Shaping a minibinder against an AraC-type arabinose-binding domain

How can a small helical protein cover a surface that mixes greasy side chains with charges and exposed backbone? Burying nonpolar groups is generally favorable, but polar groups that give up water need new partners. That is the problem at this site on an AraC-type arabinose-binding/dimerisation domain-containing protein from Pseudomonadota.

The target sequence, which may be a single domain, is: MKKEITLNKREEIKSLQELLINNADGVNIEGDGNKIVHSDNFPLKHTFADGIYVRQMDMKAGSIVVGAIHNHLHVWFLLTGHLAVATEDSIEEFVAPCYVLATPGSKRVIYAMEESIFVNIHKNPSNTENIDNLEKEIVSKTFEEYEQYNKNK

The starting binder, 93 residues long, is: GLTKKEKILLEIAVILLRLFLSSAYEKYKKSDKPKSEVYEEYLKFFKKEFRKMFENFFKNDKDLDEEEKEKKFKKLLKIVVKNYDKDFDKIFN

In silico complex, binder last:
């Protein structure tokens, strides 16, 4: 029972992401940075500061994002609002203002219970402003890609 | 029948529902709270959140007036509640 429930959570998250990618009208999909840059439902702001990359995402109440898997330790801030964040292990609620030290390797479902401002902060060692190149360094699209990334570290 | 857009929203809602209920079950195992209190607490929670999801999902639909929107919401909510009952039973029993 416990094992089956855990396995179902990972599969549910994968299914949710596929559903959102294939059918979403205004519901955003994280993990393919080229498709998300100008969504009115998930406005993104990118800021670059001497090897620091800041990514702000605005979420309307009732919206959902399935994030890419982050390859590295990073910090995110919830500036305003109220989020539920689900992974294969658990779901947690966050009420602004707060910040979280995020460990690598999790695929996250982010559900906005209120209008929310979510800010990721990543190191950017190459100091690049090319989002596509930067995302190749900081995220993996699938668990399989993440595992391969870890083998090559 | 349900439209394609209505089916998509319901599928999204049911997946989120199962994720939340799985977490609720883990908390329930660690508490003295009666199963019936957990059932009512999360049902109330999901009804509230489903309205937010619905309003966001249909916000750009210019063909719906407020009365039609509410009628559609109530129709979809009945289906969500049926799925909630099924999934609560499956996860908690």
């Amino acid at each position: 029972m416990k094992k089956e429930i855990t396995l179902n959570k990972r599969e549910e998250i994968k299914s949710l992401q596929e559903l959102l990618i294939n059918n979403a009208d205004g519901v955003n999909i994280e993990g393919d940075g080229n498709k998300i840059v100008h969504s009115d439902n998930f406005p993104l702001k990118h800021t670059f500061a001497d090897g620091i990359y800041v990514r702000q995402m605005d979420m309307k109440a009732g919206s959902i994002v399935v994030g890419a898997i982050h390859n590295h330790l990073h910090v995110w801030f919830l500036l305003t609002g109220h989020l539920a964040v689900a992974t294969e292990d658990s779901i947690e609620e966050f009420v602004a203002p707060c910040y979280v030290l995020a460990t690598p390797g999790s695929k996250r479902v982010i559900y906005a219970m209120e209008e929310s401002i979510f800010v990721n902060i990543h190191k950017n060692p190459s100091n690049t402003e090319n989002i596509d190149n930067l995302e190749k360094e900081i995220v993996s699209k699938t668990f399989e890609e993440y595992e391969q990334y870890n083998k090559n570290k | 029948g349900l439209t394609k857009k209505e089916k998509i929203l319901l599928e999204i809602a049911v997946i989120l529902l199962r994720l939340f209920l799985s977490s609720a079950y883990e908390k329930y195992k660690k508490s003295d709270k009666p199963k019936s209190e957990v059932y009512e607490e999360y049902l109330k929670f999901f009804k509230k959140e489903f309205r937010k999801m619905f309003e966001n999902f249909f916000k750009n639909d210019k063909d719906l007036d407020e009365e039609e929107k509410e009628k559609k919401f109530k129709k979809l909510l009945k289906i969500v509640v049926k799925n909630y009952d099924k999934d609560f039973d499956k996860i908690f029993n």

All structures and changes in binding here come from a prediction model and its rating of the interface, not from experiments. Each variant makes one replacement in the parent, the best design so far, and only an improvement is carried forward.

What happens with Ile8→Met, where the binder's first helix rests against target Asn23? The replacement is predicted to be deleterious. Methionine keeps that contact, though binder Asn56 loses target Gly62. A flexible side chain may fit less firmly here than branched isoleucine.

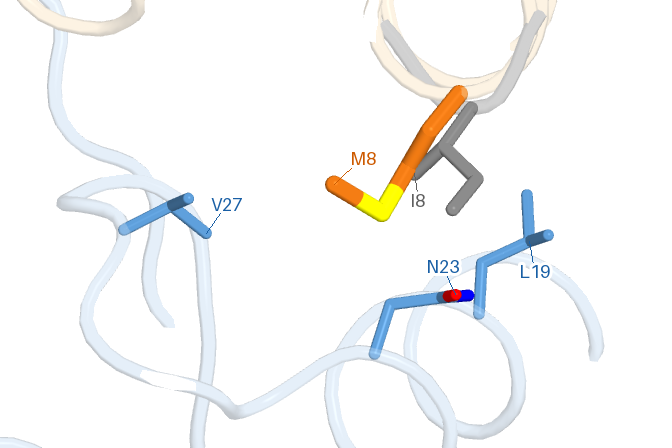
Ile8→Met, with the old side chain gray, the new one orange, and target Leu19, Asn23 and Val27 blue. Only one of the repeated predictions is pictured each time, with dashes for its possible hydrogen bonds; the description keeps to bonds found in a majority of the models.

How does Phe20→Ala fare, removing a ring that lies against target Ala84 and Ile91? This variant is expected to be a weaker binder. Alanine only grazes Ile91, suggesting that this nonpolar patch needs a larger side chain to cover it.

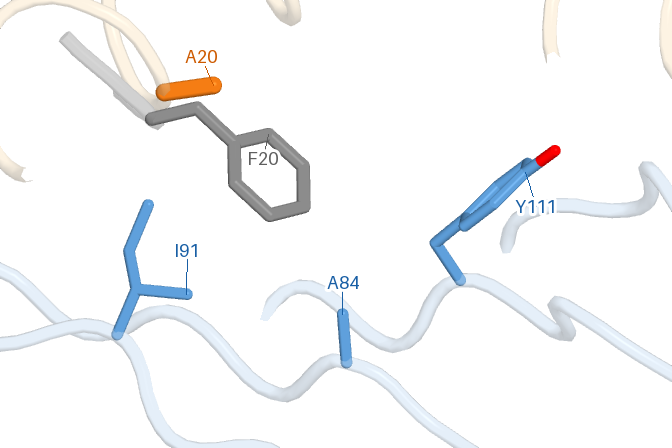
Phe20→Ala beside target Ala84, Ile91 and Tyr111.

Binder Leu16 touches target Ile64, so what does Leu16→Asp do? It is predicted to be strongly deleterious. The model cannot place the binder reliably, leaving no new contacts to read. Burying a carboxylate against hydrocarbon is the likely cost.

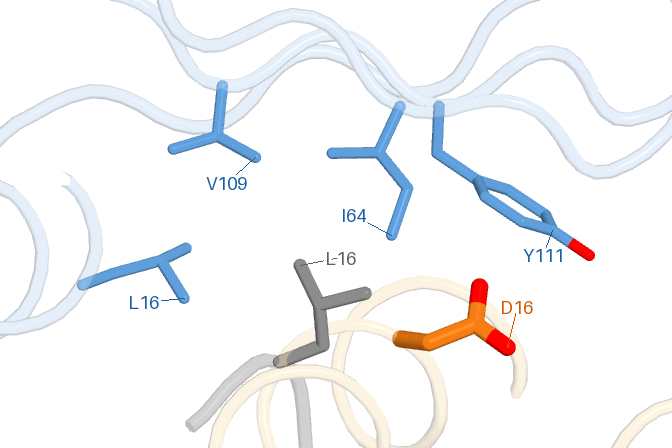
Leu16→Asp with target Leu16, Ile64, Val109 and Tyr111.

What of Ser22→Glu, at a serine that just brushes target Ile5 and Lys9? The prediction is neutral, and the parent stays. Glutamate lies against Lys9 but also near target Glu12, so attraction and repulsion may cancel.

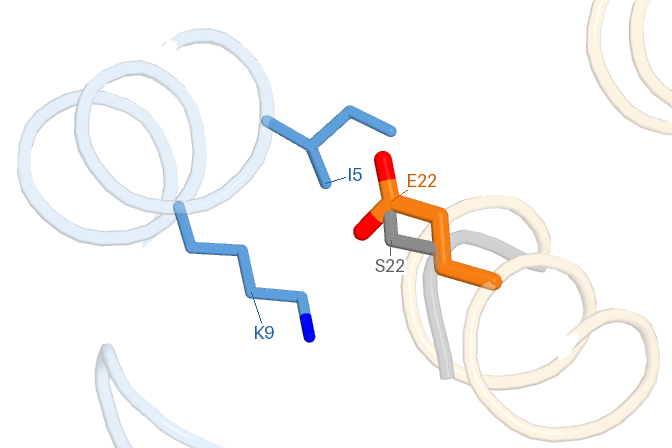
Ser22→Glu near target Ile5 and Lys9.

Binder Glu11 leans on target Leu19. How does Glu11→Leu, pairing two leucines, turn out? It is far inferior by the score. The Leu19 contact survives, but binder Ile15, Ser23 and Asn56 lose target Glu12, Ile91 and Gly62, respectively. The binder may have shifted, although the local contact does not explain why.

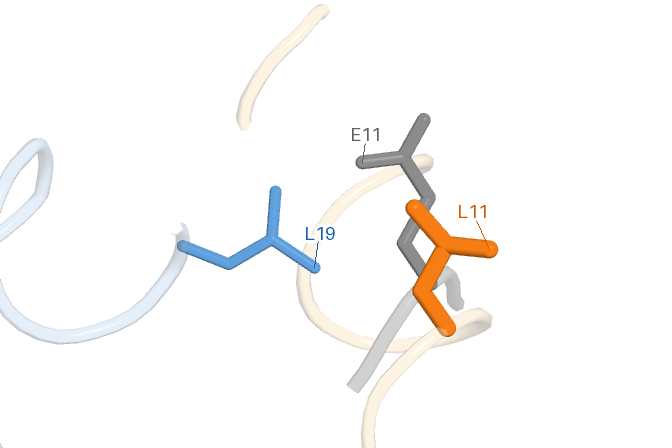
Glu11→Leu beside target Leu19.

On the binder's second helix, Glu49 touches target Tyr111 and Met113 and hydrogen-bonds to Tyr111 through both backbone and side chain. What follows from Glu49→Tyr? A much weaker binder is expected. Tyrosine touches both residues but loses the hydrogen bonds, and binder Met53 leaves target Gly62. A new contact between binder Phe45 and target Glu93 apparently cannot compensate.

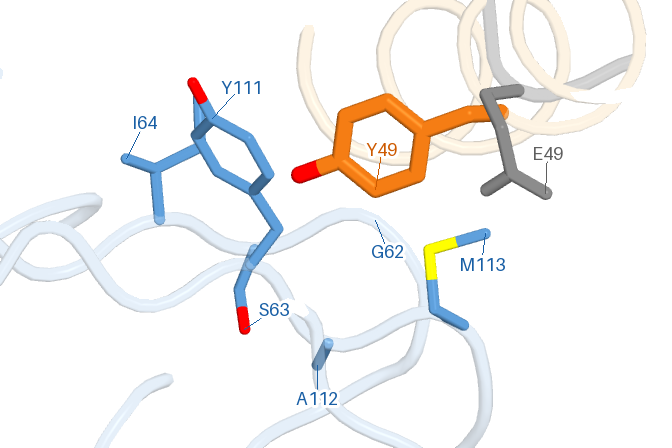
Glu49→Tyr with target residues including Gly62, Tyr111 and Met113.

Does Asn56→Thr matter, where the asparagine sits against target Gly62? It is predicted to be neutral. Threonine instead hydrogen-bonds to the backbone of target Ala61, perhaps trading one modest interaction for another.

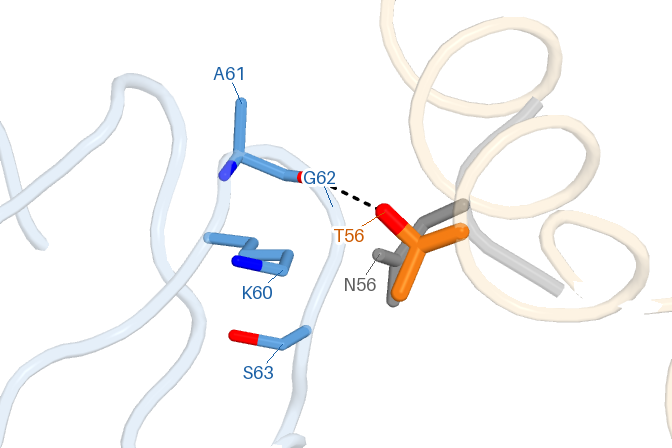
Asn56→Thr near target Lys60, Ala61, Gly62 and Ser63.

And Lys4→Arg, at a lysine that hardly reaches target Asn23? The variant is about level with the parent by the score. Arginine keeps the same charge and the same faint contact, which probably explains the tie.

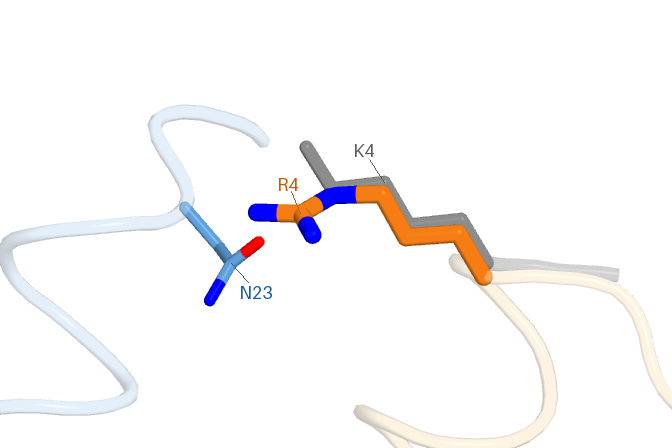
Lys4→Arg near target Asn23.

Binder Lys52 hydrogen-bonds to the backbone of target Met113. What does Lys52→Tyr bring? The predicted effect is strongly deleterious. Tyrosine settles against target Ala61 and the bond disappears. Binder Ser23 and Asn56 gain bonds to the target backbone without rescuing the variant, suggesting that the lysine's bond or charge is especially valuable.

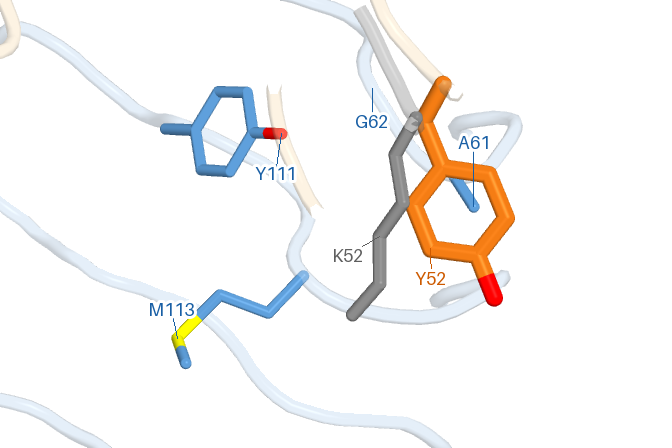
Lys52→Tyr with target Ala61, Gly62, Tyr111 and Met113.

How would a positive charge do in place of the leucine touching target Ile64, as in Leu16→Lys? This variant is far inferior by the score, and the model finds no dependable placement for it. Since both charges fail, the position probably needs a nonpolar side chain.

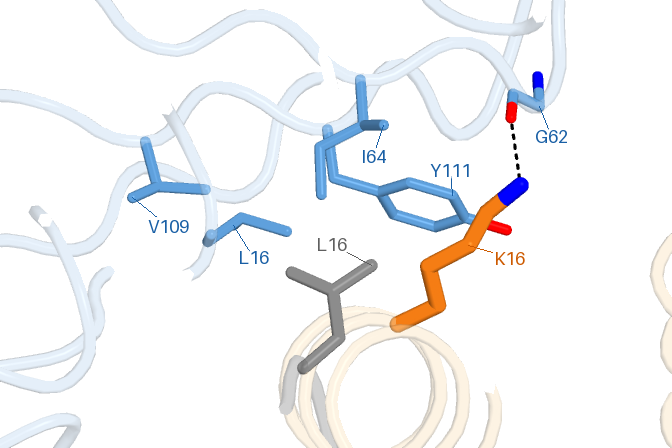
Leu16→Lys with target Leu16, Gly62, Ile64, Val109 and Tyr111.

What comes of Lys5→Gln, removing a charge that has no lasting contact with the target? Predicted binding is essentially unchanged. Glutamine finds no steady partner either, so the position seems to lie outside the working interface.

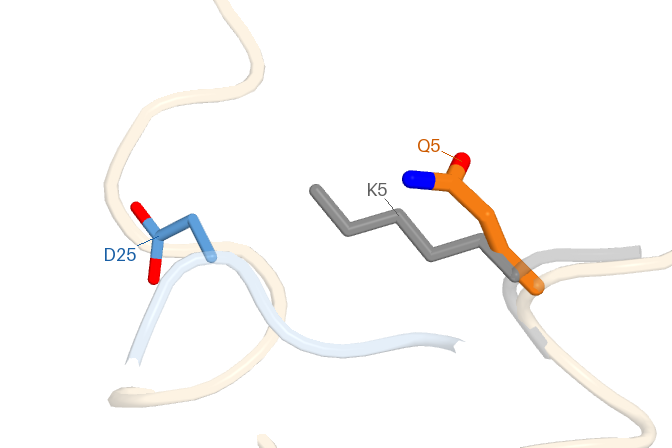
Lys5→Gln with target Asp25.

What if the asparagine against target Gly62 becomes aromatic, through Asn56→Phe? The replacement is predicted to be beneficial, and this variant becomes the parent. The ring spreads over target Val27, Asn41, Lys60, Gly62 and Ser63. Its broad face probably covers surface that asparagine and threonine are too small to reach.

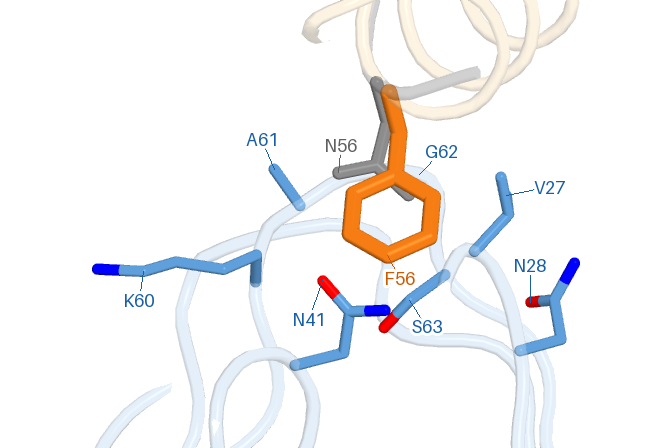
Asn56→Phe among target residues including Val27, Asn41, Lys60, Gly62 and Ser63.

How does this parent take Glu49→Lys, reversing the charge of the residue that bonds to target Tyr111 and touches Met113? It is expected to become a much weaker binder. Lysine keeps both contacts and the backbone hydrogen bond, but not the side-chain bond. Binder Leu16 and Met53 also lose target Tyr111 and Gly62, respectively. Both replacements at position 49 thus point to the carboxylate as a useful hydrogen-bond acceptor.

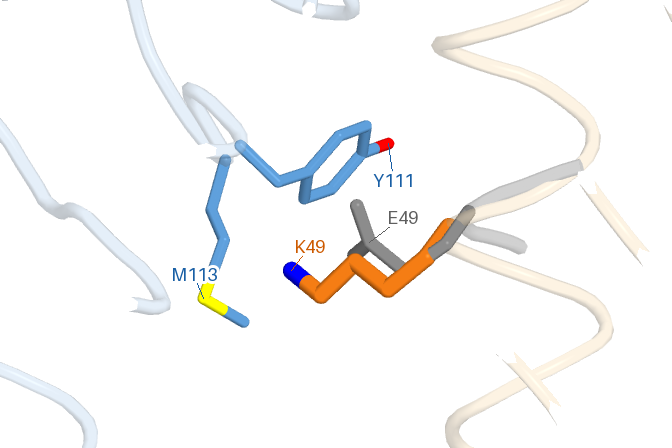
Glu49→Lys beside target Tyr111 and Met113.

Binder Ser23 rests on target Ile91. What is the effect of Ser23→Asp? The variant is superior by the score and becomes the parent, retaining Phe56. Aspartate touches target Ser90 and Ile91 and hydrogen-bonds to the Ile91 backbone. Binder Lys27 now bonds to that backbone too, and binder Leu19 reaches target Ile13. The carboxylate plausibly accepts a bond from a backbone NH, steadying the helix against the strand.

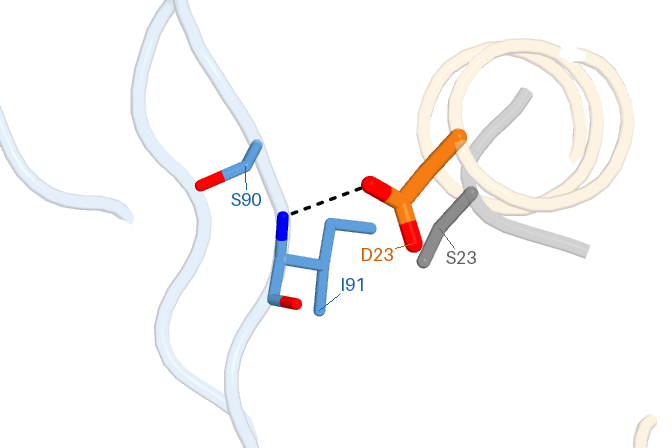
Ser23→Asp beside target Ser90 and Ile91.

What does Asp23→Ala do to this arrangement at target Ser90 and Ile91? It is predicted to be deleterious, so aspartate stays. Alanine still touches Ile91, but the Ser90 contact, the hydrogen bonds to Ile91 and binder Leu19's reach to target Ile13 all vanish. This supports the idea that the polar group is responsible for aspartate's advantage.

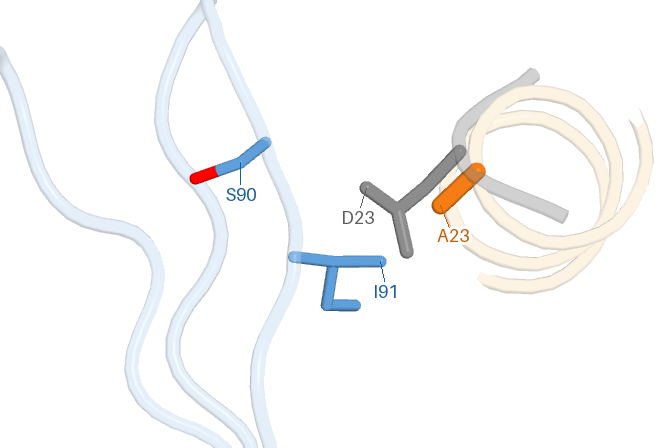
Asp23→Ala beside target Ser90 and Ile91.

Does Phe57→His make a difference, at a ring with no persistent target contact? The prediction is neutral. Histidine also stays unengaged, suggesting that the target is indifferent to this ring despite its place next to binder Phe56.

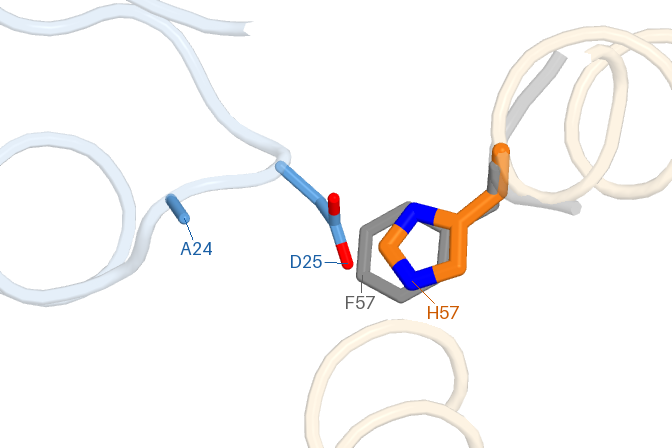
Phe57→His with target Ala24 and Asp25.

What about Tyr25→Glu, adding charge where tyrosine has no regular partner on the target? The variant is expected to bind about as well as the parent. Glutamate remains free, while binder Glu26 gains a salt bridge to target Lys9. Such pairs often yield little when exposed to water, which may be the case here.

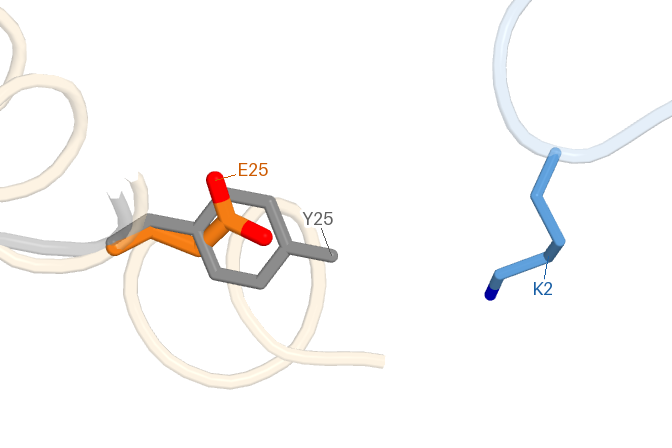
Tyr25→Glu with target Lys2.

Binder Phe45 lies against target Met113, so how does Phe45→Leu fare? It is predicted to be neutral and is not carried forward. Leucine only skims Met113, and binder Glu26 comes near the like-charged target Glu4. The ring's contact seems to contribute little.

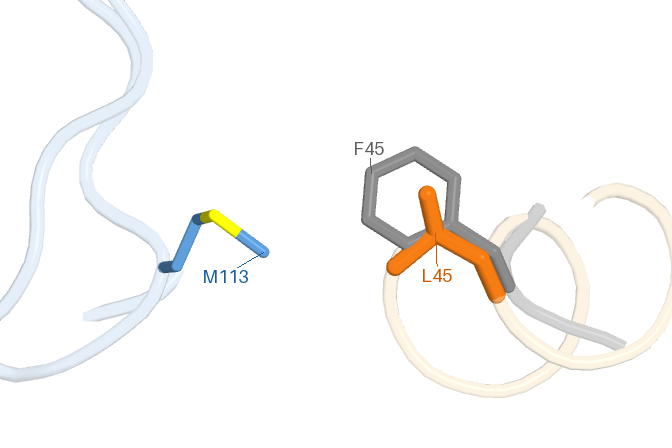
Phe45→Leu near target Met113.

The best design overall carries Asn56→Phe and Ser23→Asp. It is far superior to the starting binder by the score, and its interface is predicted with confidence.

Its sequence is: GLTKKEKILLEIAVILLRLFLSDAYEKYKKSDKPKSEVYEEYLKFFKKEFRKMFEFFFKNDKDLDEEEKEKKFKKLLKIVVKNYDKDFDKIFN

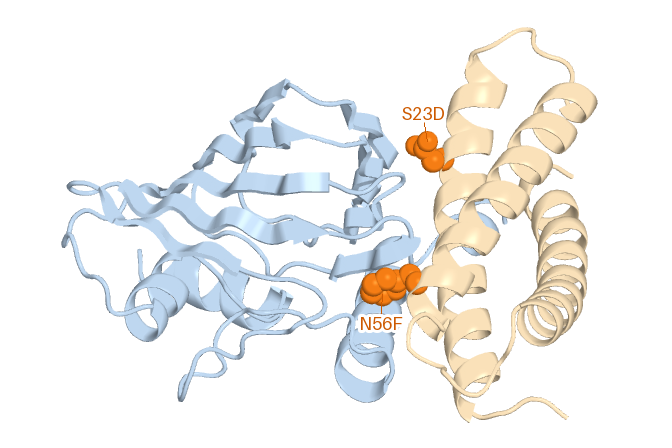
The final complex, with the target pale blue, the binder pale orange, and binder Asp23 and Phe56 as orange spheres.

What, then, does this target want? Along the binder's first helix, the predictions favor a largely nonpolar face, with Ile8 against target Asn23, Leu16 on target Ile64, and bulky Phe20 over target Ala84 and Ile91. Binder Ile12, Ile15 and Leu19 extend that face, and Arg18 pairs with target Glu12, though no variant tests these positions. On the second helix, a broad ring at position 56 is favored over the small polar residues tried.

The predictions also favor well-placed polar groups: binder Asp23 bonding to the backbone of target Ile91, binder Glu49 to target Tyr111, and binder Lys52 to the backbone of target Met113. They argue against charge at binder position 16, alanine at 20 or 23, methionine at 8, and giving up the hydrogen bonds at 49 or 52. They also prefer glutamate to leucine at 11, despite its nonpolar neighbor. The replacements tried at 4, 5, 22, 25, 45 and 57 make little predicted difference.